# Mutating a minibinder against LolA

The target is the outer membrane lipoprotein carrier protein LolA from Archangium: MGDTMRWMYWLPGAILFTAPLALAQTPEAANMRSFTATLVNIAQGGKDMPSKQRLTVRGDMMNFRSGDELGGILLDFTQGKTWILIPPEKVAIESSFTRSLEFPLSLILTDASGNPCGKEPTLKCTREGEETAVGRPTVKWRLVQTNRDQTTYTAMLWVDPKLGALVRLTLEKGEGIELRDLREGPVEDAFVQFPAGFTKVDEKNLRHEDEPAPTPKPKKKGTPPPKKP

The starting design is an 82-residue minibinder: MSEEEISRDPAEKLIEFFQALGQIAQRNETLLKQLEELEEELEETEDEEERERLKRRIERIFKRSMRVIIRDFRELIERFER

Backbone model:
Amino acid sequence: MGDTMRWMYWLPGAILFTAPLALAQTPEAANMRSFTATLVNIAQGGKDMPSKQRLTVRGDMMNFRSGDELGGILLDFTQGKTWILIPPEKVAIESSFTRSLEFPLSLILTDASGNPCGKEPTLKCTREGEETAVGRPTVKWRLVQTNRDQTTYTAMLWVDPKLGALVRLTLEKGEGIELRDLREGPVEDAFVQFPAGFTKVDEKNLRHEDEPAPTPKPKKKGTPPPKKP
Amino acid sequence: MSEEEISRDPAEKLIEFFQALGQIAQRNETLLKQLEELEEELEETEDEEERERLKRRIERIFKRSMRVIIRDFRELIERFER
Repeated sequence: MGDTMRWMYWLPGAILFTAPLALAQTPEAANMRSFTATLVNIAQGGKDMPSKQRLTVRGDMMNFRSGDELGGILLDFTQGKTWILIPPEKVAIESSFTRSLEFPLSLILTDASGNPCGKEPTLKCTREGEETAVGRPTVKWRLVQTNRDQTTYTAMLWVDPKLGALVRLTLEKGEGIELRDLREGPVEDAFVQFPAGFTKVDEKNLRHEDEPAPTPKPKKKGTPPPKKP
Repeated sequence: MSEEEISRDPAEKLIEFFQALGQIAQRNETLLKQLEELEEELEETEDEEERERLKRRIERIFKRSMRVIIRDFRELIERFER
């Protein structure tokens, strides 16, 4: 059993800078994103749309709200859960999100590779270089996707590798999203964890009685034999 | 005219998602302000019968508004499943 010392000798870089530092960075970069920002939607032609939302992120927790107080929508990308927060009632309406919702969101919170396409193998992102965007050092990526009819489209994506997040996205006609007033650093726990003292309410208990059944496949999805147009 | 325009662009879907999520968040903010105002009125009300009427009104507003918000969120998810 005396191989403990071999492991210590196997870390030569510790004195000089190299392998240990890289190993220490990888899991921290993925789990340590912590920031606030204002999310701004941008219309075709590059004009800011009037709606602005506050974003608070830590790890895989994201709070998205319009106001300054606790509230809004809390997303947990690890559990696949959402909560609509109602602080005056101390209630959180819980629902789960499907796999298809996860697909677009994979562009927002990048993994340790920093490639915004890294979680989705059908997407192709090409690194275009480094530049400053929204006051932060970023890596610019080009997303090119070929549609079934062989047409293509292009989006430009700016990822801040230290944040582990996309900070700007634009399409060819100038529409997009952008994070502004971005502040990296500790965030208030109340925005990025399930708030203490809140009662979870399953959204099913508030569900469909207001909803006209569009077409009823009695139970909805999935039950009928697969259909295609 | 048929609607054959289903966005297949993941970046475009992300933009549409956050635009719709913003509308949902704004509706939730409106609800929160309304509930806060009613809770303040409840704190200032001493008559027990009036307090009970306020509590019932708060419950009705919460339930109605939440059904709309949840419906809108569910419709957002369904739109991106295609």

All structures and binding effects here are computed, not measured.

The binder's first helix lays Pro10, Leu14, Ile15, Phe18 and Leu21 against largely hydrophobic LolA side chains, then runs past target Pro88 and Glu89. Its second helix covers target Ile84, Ile86 and Ile93. Each design is built on and compared with the best so far, called the reference.

## Proline 10 to arginine

This mutation is predicted to compromise binding severely. Pro10, at the start of the first helix, nestles among target Phe103, Leu123, Gln145 and Tyr153. Arginine keeps only the Phe103 contact, suggesting that a long, charged side chain fits this niche poorly. Proline stays.

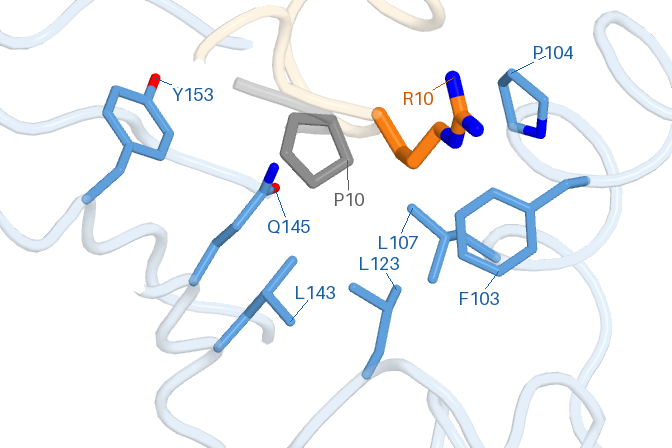
Proline 10 to arginine near target Phe103 and Tyr153, with the old side chain gray, the new orange and the target blue. Here and below, any dashes link polar atoms that lie close in one sampled model; some don't hold up in repeat predictions, and the text doesn't count them.

## Phenylalanine 18 to glutamine, glutamine 19 to aspartate, alanine 25 to threonine

Together, these greatly weaken the modelled association and are discarded. In the reference, Phe18 lies against target Leu39, Phe64, Leu105 and Ile108, Gln19 against target Asn41 and Met49, and Ala25 against target Phe64 and Arg65. The mutant cannot be placed reliably, so lost hydrophobic packing is only a plausible cause.

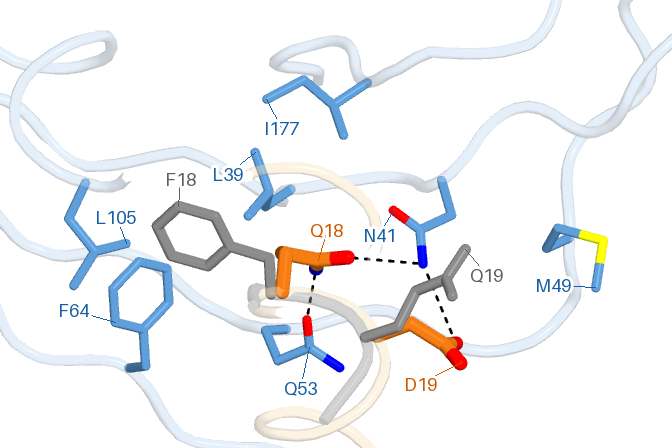
Phenylalanine 18 to glutamine and glutamine 19 to aspartate, near target Leu39, Met49 and Phe64.

## Arginine 8 to glutamine, proline 10 to asparagine, alanine 11 to phenylalanine

With these mutations, the binder's hold is expected to loosen. Gln8 removes a positive charge near target Arg148, and Phe11 reaches target Leu143, Tyr153, Ala155 and Leu171. However, Asn10 makes no lasting contact, and binder Leu14 and Phe18 lose some packing, which may outweigh the gains. None is kept.

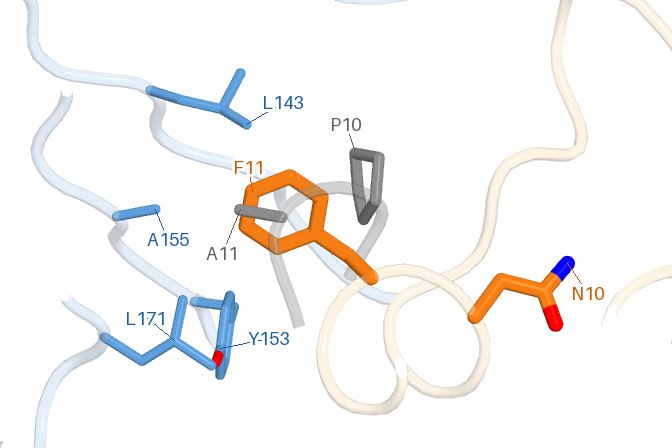
Alanine 11 to phenylalanine and proline 10 to asparagine near target Leu143 and Tyr153, with the old binder overlaid on the new pose.

## Aspartate 9 to asparagine, leucine 32 to isoleucine, glutamate 36 to alanine

The result is a much tighter predicted binder and becomes the reference. Asn9 still meets target Tyr153, Ile32 still covers target Ile86, Pro87 and Pro88, and Ala36 just grazes that last proline. Elsewhere, binder Pro10 gains target Pro104. Removing two negative charges may help, but these modest contact changes do not explain so large a gain.

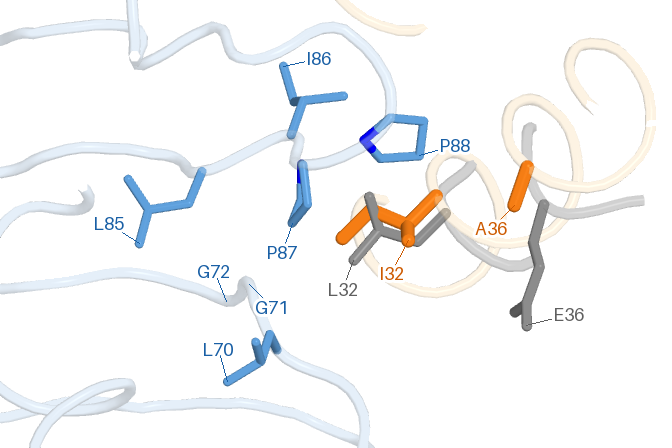
Leucine 32 to isoleucine and glutamate 36 to alanine, near target Ile86, Pro87 and Pro88.

## Arginine 8 to serine

The computed effect on complex formation is negligible. Either loop residue only brushes target Gln145 and Asn147, so there seems little to lose. Arginine stays.

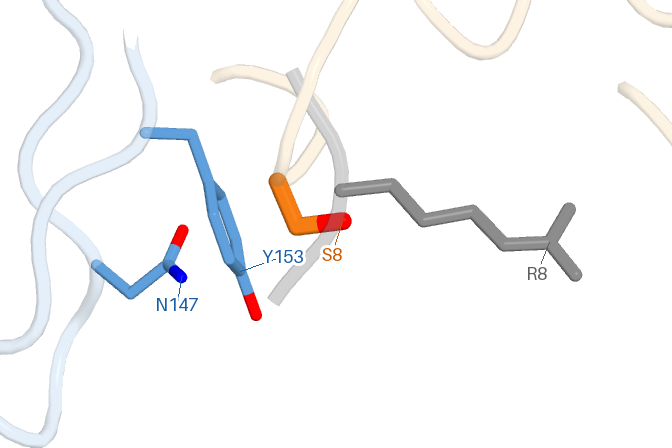
Arginine 8 to serine, near target Asn147 and Tyr153.

## Phenylalanine 80 to tyrosine

Predicted affinity stays about level. Both rings, late in the second helix, rest on target Ser100 and Leu101, and the backbone hydrogen bond to Ser100 survives, although contact with target Pro104 goes. Tyrosine is not adopted.

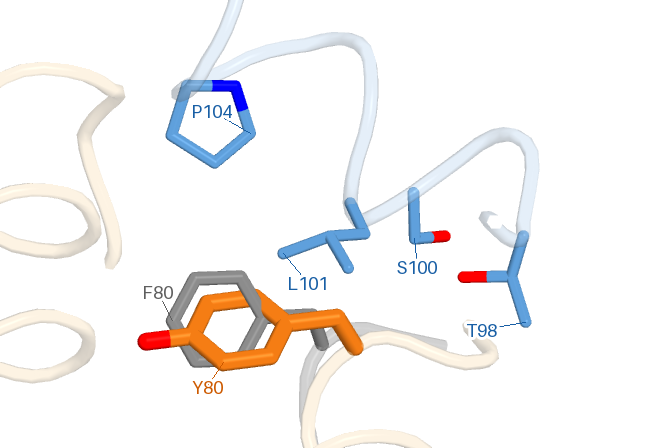
Phenylalanine 80 to tyrosine, near target Ser100, Leu101 and Pro104.

## Asparagine 9 to threonine, arginine 67 to tyrosine, isoleucine 69 to phenylalanine

In the model, this combination appears neutral. Thr9 keeps target Tyr153, while Tyr67 keeps target Glu209 but loses Arg207. Phe69 extends from target Ile84 to Ile86 and Ile93, yet binder Met66 loses Ile86, so packing may simply be redistributed. The reference stands.

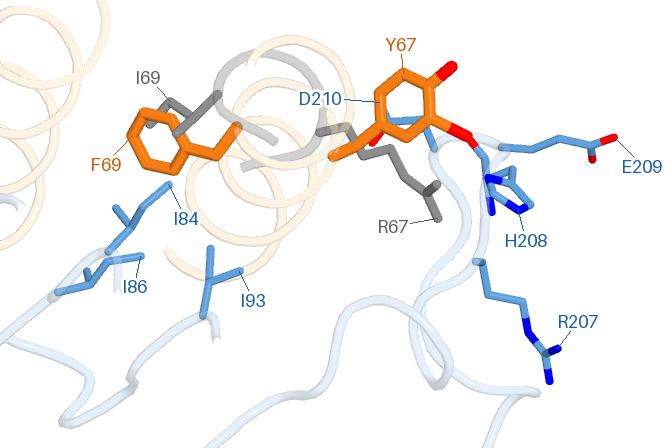
Arginine 67 to tyrosine and isoleucine 69 to phenylalanine, near target Ile84, Ile86 and Glu209.

## Isoleucine 15 to glutamate, glutamine 19 to leucine, leucine 35 to asparagine

Relative to the reference, these sharply weaken the predicted association and are dropped. Ile15 covers target Leu169, Leu171, Glu175 and Gly176; glutamate abandons the leucines and sits beside the like-charged Glu175, a likely penalty. Leu19 retains its predecessor's partners, while Asn35 keeps target Pro88 but loses Glu89.

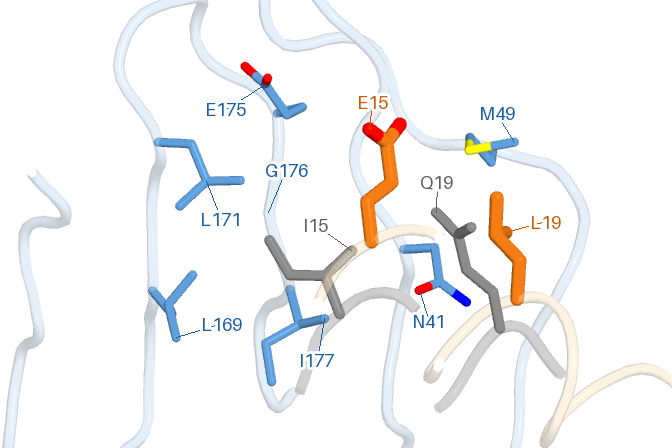
Isoleucine 15 to glutamate and glutamine 19 to leucine, near target Met49, Leu171 and Glu175.

## Leucine 21 to phenylalanine, leucine 35 to tyrosine, glutamate 39 to arginine

With these present, the modelled hold loosens greatly. Arg39 turns repulsion from target Glu89 into a salt bridge, Tyr35 stays on target Pro88, and Phe21 adds target Gln53 and Arg65. But binder Ile24 and Ala25 lose target Ile73 and Phe64 respectively, hinting that the larger ring at 21 displaces its neighbours. The set is rejected.

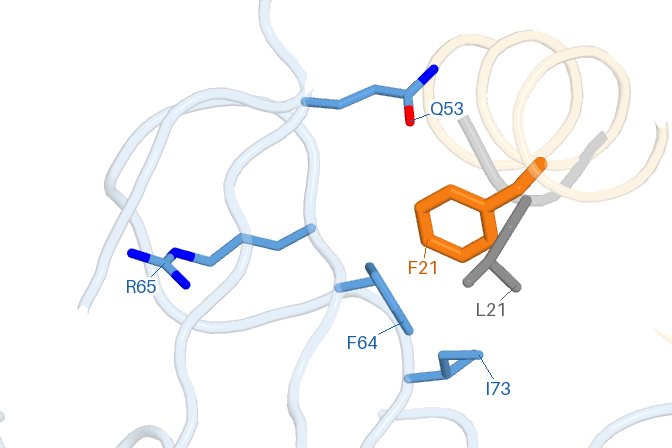
Leucine 21 to phenylalanine, among target Gln53, Phe64, Arg65 and Ile73.

## Alanine 25 to glycine, isoleucine 32 to valine, arginine 74 to lysine

This design is a looser predicted binder and is set aside. The pose shifts: Gly25 leaves target Phe64 and Arg65, and Val32 trades the target's Ile86 to Pro88 stretch for Leu70. Lys74 loses arginine's hydrogen bond to the backbone of target Glu203. The smaller side chains may seat the helices less securely.

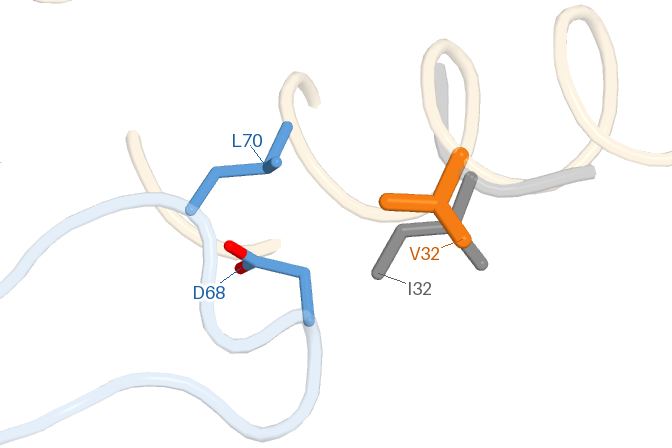
Isoleucine 32 to valine near target Asp68 and Leu70, with the old binder overlaid on the new pose.

## Glutamate 39 to tyrosine

The computed consequence for complex formation is a gain. Glu39 places a negative charge beside target Glu89, whereas tyrosine hydrogen-bonds to that glutamate and lies against it and target Pro88. Exchanging repulsion for packing and a polar partner probably explains the improvement. This design becomes the reference.

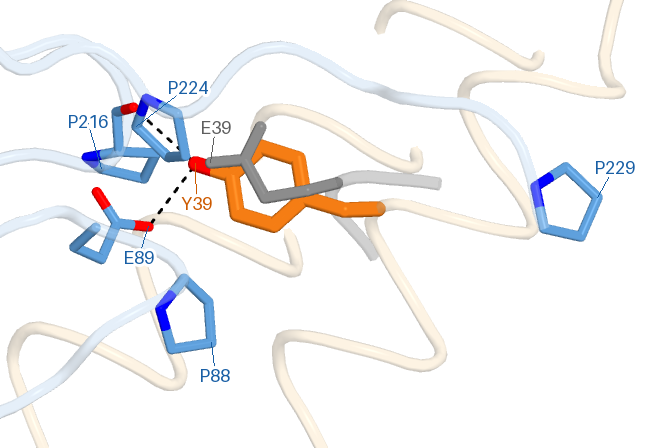
Glutamate 39 to tyrosine, near target Pro88 and Glu89.

## Glutamate 81 to aspartate

Affinity is expected to stay about level. In the binder's tail, Glu81 skims target Ser100, while aspartate hydrogen-bonds to target Thr98. Binder Arg74 loses its bond to the target Glu203 backbone, perhaps offsetting this. Glutamate remains.

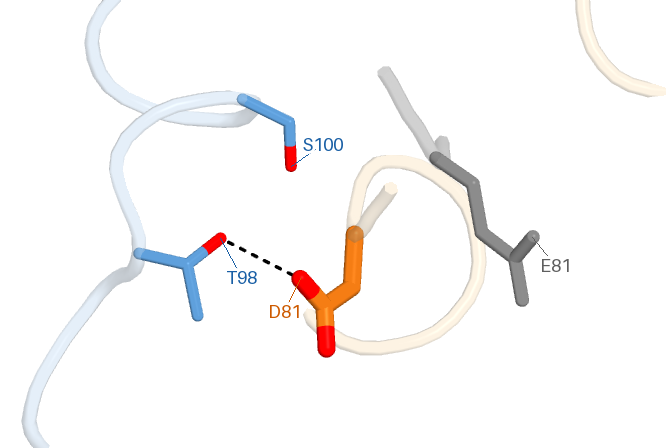
Glutamate 81 to aspartate, near target Thr98 and Ser100.

## Leucine 35 to glutamine, phenylalanine 62 to tyrosine, isoleucine 69 to valine

These appear to compromise predicted binding and are not retained. Gln35 adds a hydrogen bond to target Glu89, Tyr62 keeps target Ile86 and Glu89 but loses Pro214, and Val69 still meets target Ile84. Reduced hydrophobic burial is possible, though the contacts give no clear cause.

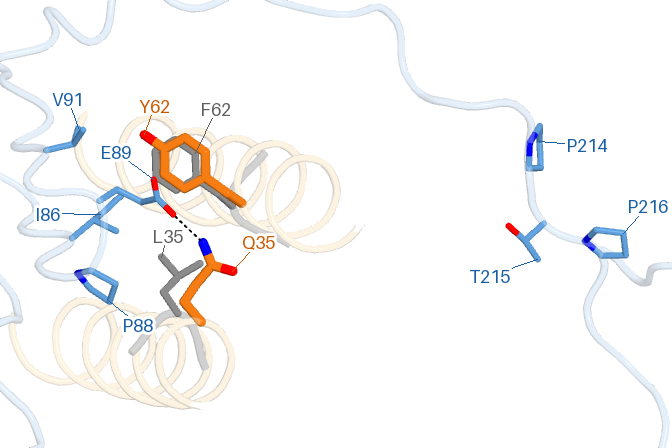
Phenylalanine 62 to tyrosine and leucine 35 to glutamine, near target Ile86, Pro88 and Glu89.

## Serine 7 to glutamine, asparagine 9 to tyrosine, lysine 63 to threonine

These leave the modelled association essentially unaltered. In the opening loop, Gln7 reaches target Arg148, while Tyr9 has only glancing contact with target Gln145 and Tyr153. Neither residue at binder position 63 engages LolA steadily. The reference stands.

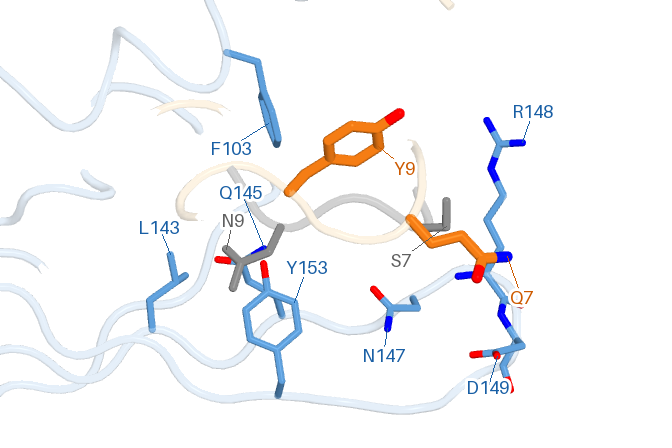
Asparagine 9 to tyrosine and serine 7 to glutamine, near target Arg148 and Tyr153.

## Leucine 14 to valine, isoleucine 15 to valine, arginine 82 to serine

With these mutations, the predicted grip holds steady. The pose shifts, leaving Val14 on target Pro104, Leu107 and Leu169, and Val15 on target Leu171 and Gly176. Binder position 82 remains unengaged. Smaller hydrophobic residues seem tolerated here, but the set is not adopted.

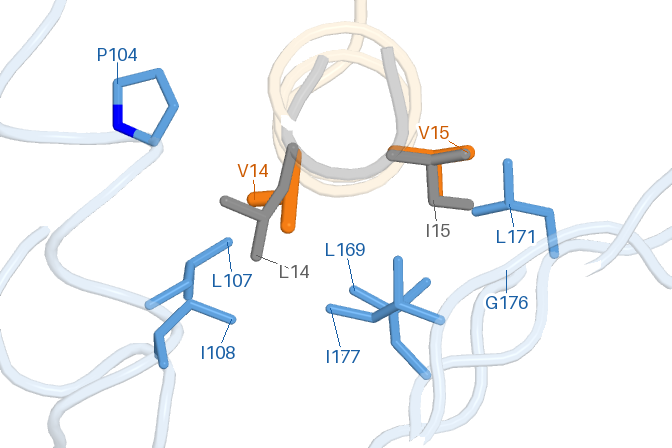
Leucine 14 and isoleucine 15 to valine, near target Pro104, Leu107 and Leu171.

## Isoleucine 77 to glutamine, phenylalanine 80 to methionine

This pair yields a tighter predicted binder and is kept. Ile77 only grazes the target around Ser95 and Thr98, whereas glutamine hydrogen-bonds to Ser95. Met80 rests against target Ser100, replacing a backbone hydrogen bond. An amide plausibly suits this hydroxyl-rich patch, although neither mutation is tested alone.

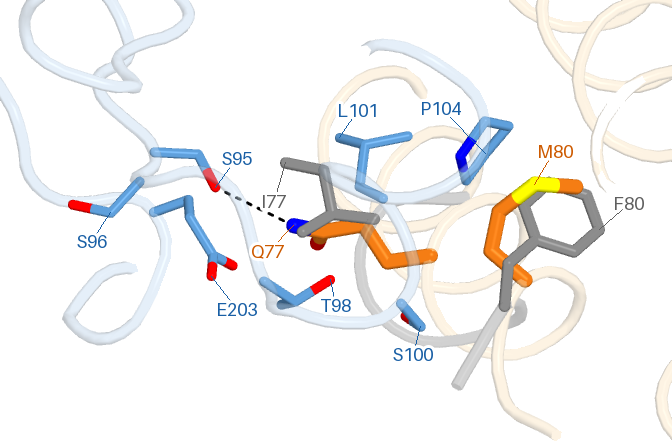
Isoleucine 77 to glutamine and phenylalanine 80 to methionine, near target Ser95 and Ser100.

## The resulting design

The best design carries Asn9, Ile32, Ala36, Tyr39, Gln77 and Met80, and is predicted to bind far better than the start, with a confidently modelled interface: MSEEEISRNPAEKLIEFFQALGQIAQRNETLIKQLAELYEELEETEDEEERERLKRRIERIFKRSMRVIIRDFRELQERMER

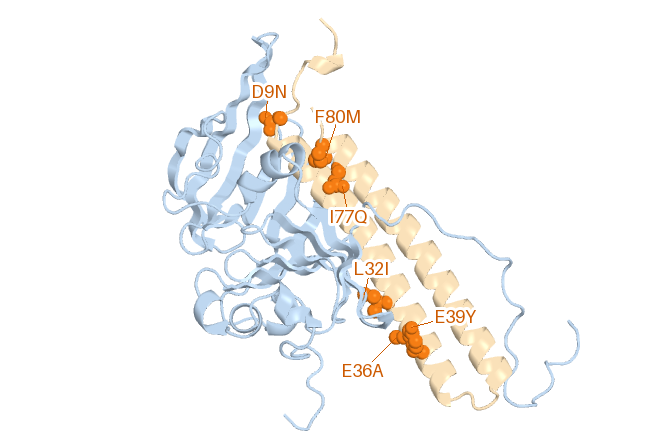
The whole complex, with LolA pale blue, the binder pale orange and mutated side chains as orange spheres.

## What LolA wants from a binder

The predictions favor a hydrophobic face on the binder's first helix: proline at 10, aliphatic residues at 14 and 15, and Phe18, Leu21, Ala25 and Ile32. On the second helix, Phe62, Met66, Ile69 and Ile70 cover the target's isoleucines.

At the edges, they favor tyrosine at 39 facing target Glu89, the only gain traced to a single mutation. Asn9, Ile32 and Ala36 are favored as a group, as are Gln77 and Met80 beside the target's serines.

They disfavor arginine at 10 and, on the less certain evidence of combined mutations, polar replacements at 10, 15 and 18, extra bulk at 21, and trimming at 25 and 32. A new salt bridge or hydrogen bond is best judged alongside the packing that the whole design retains.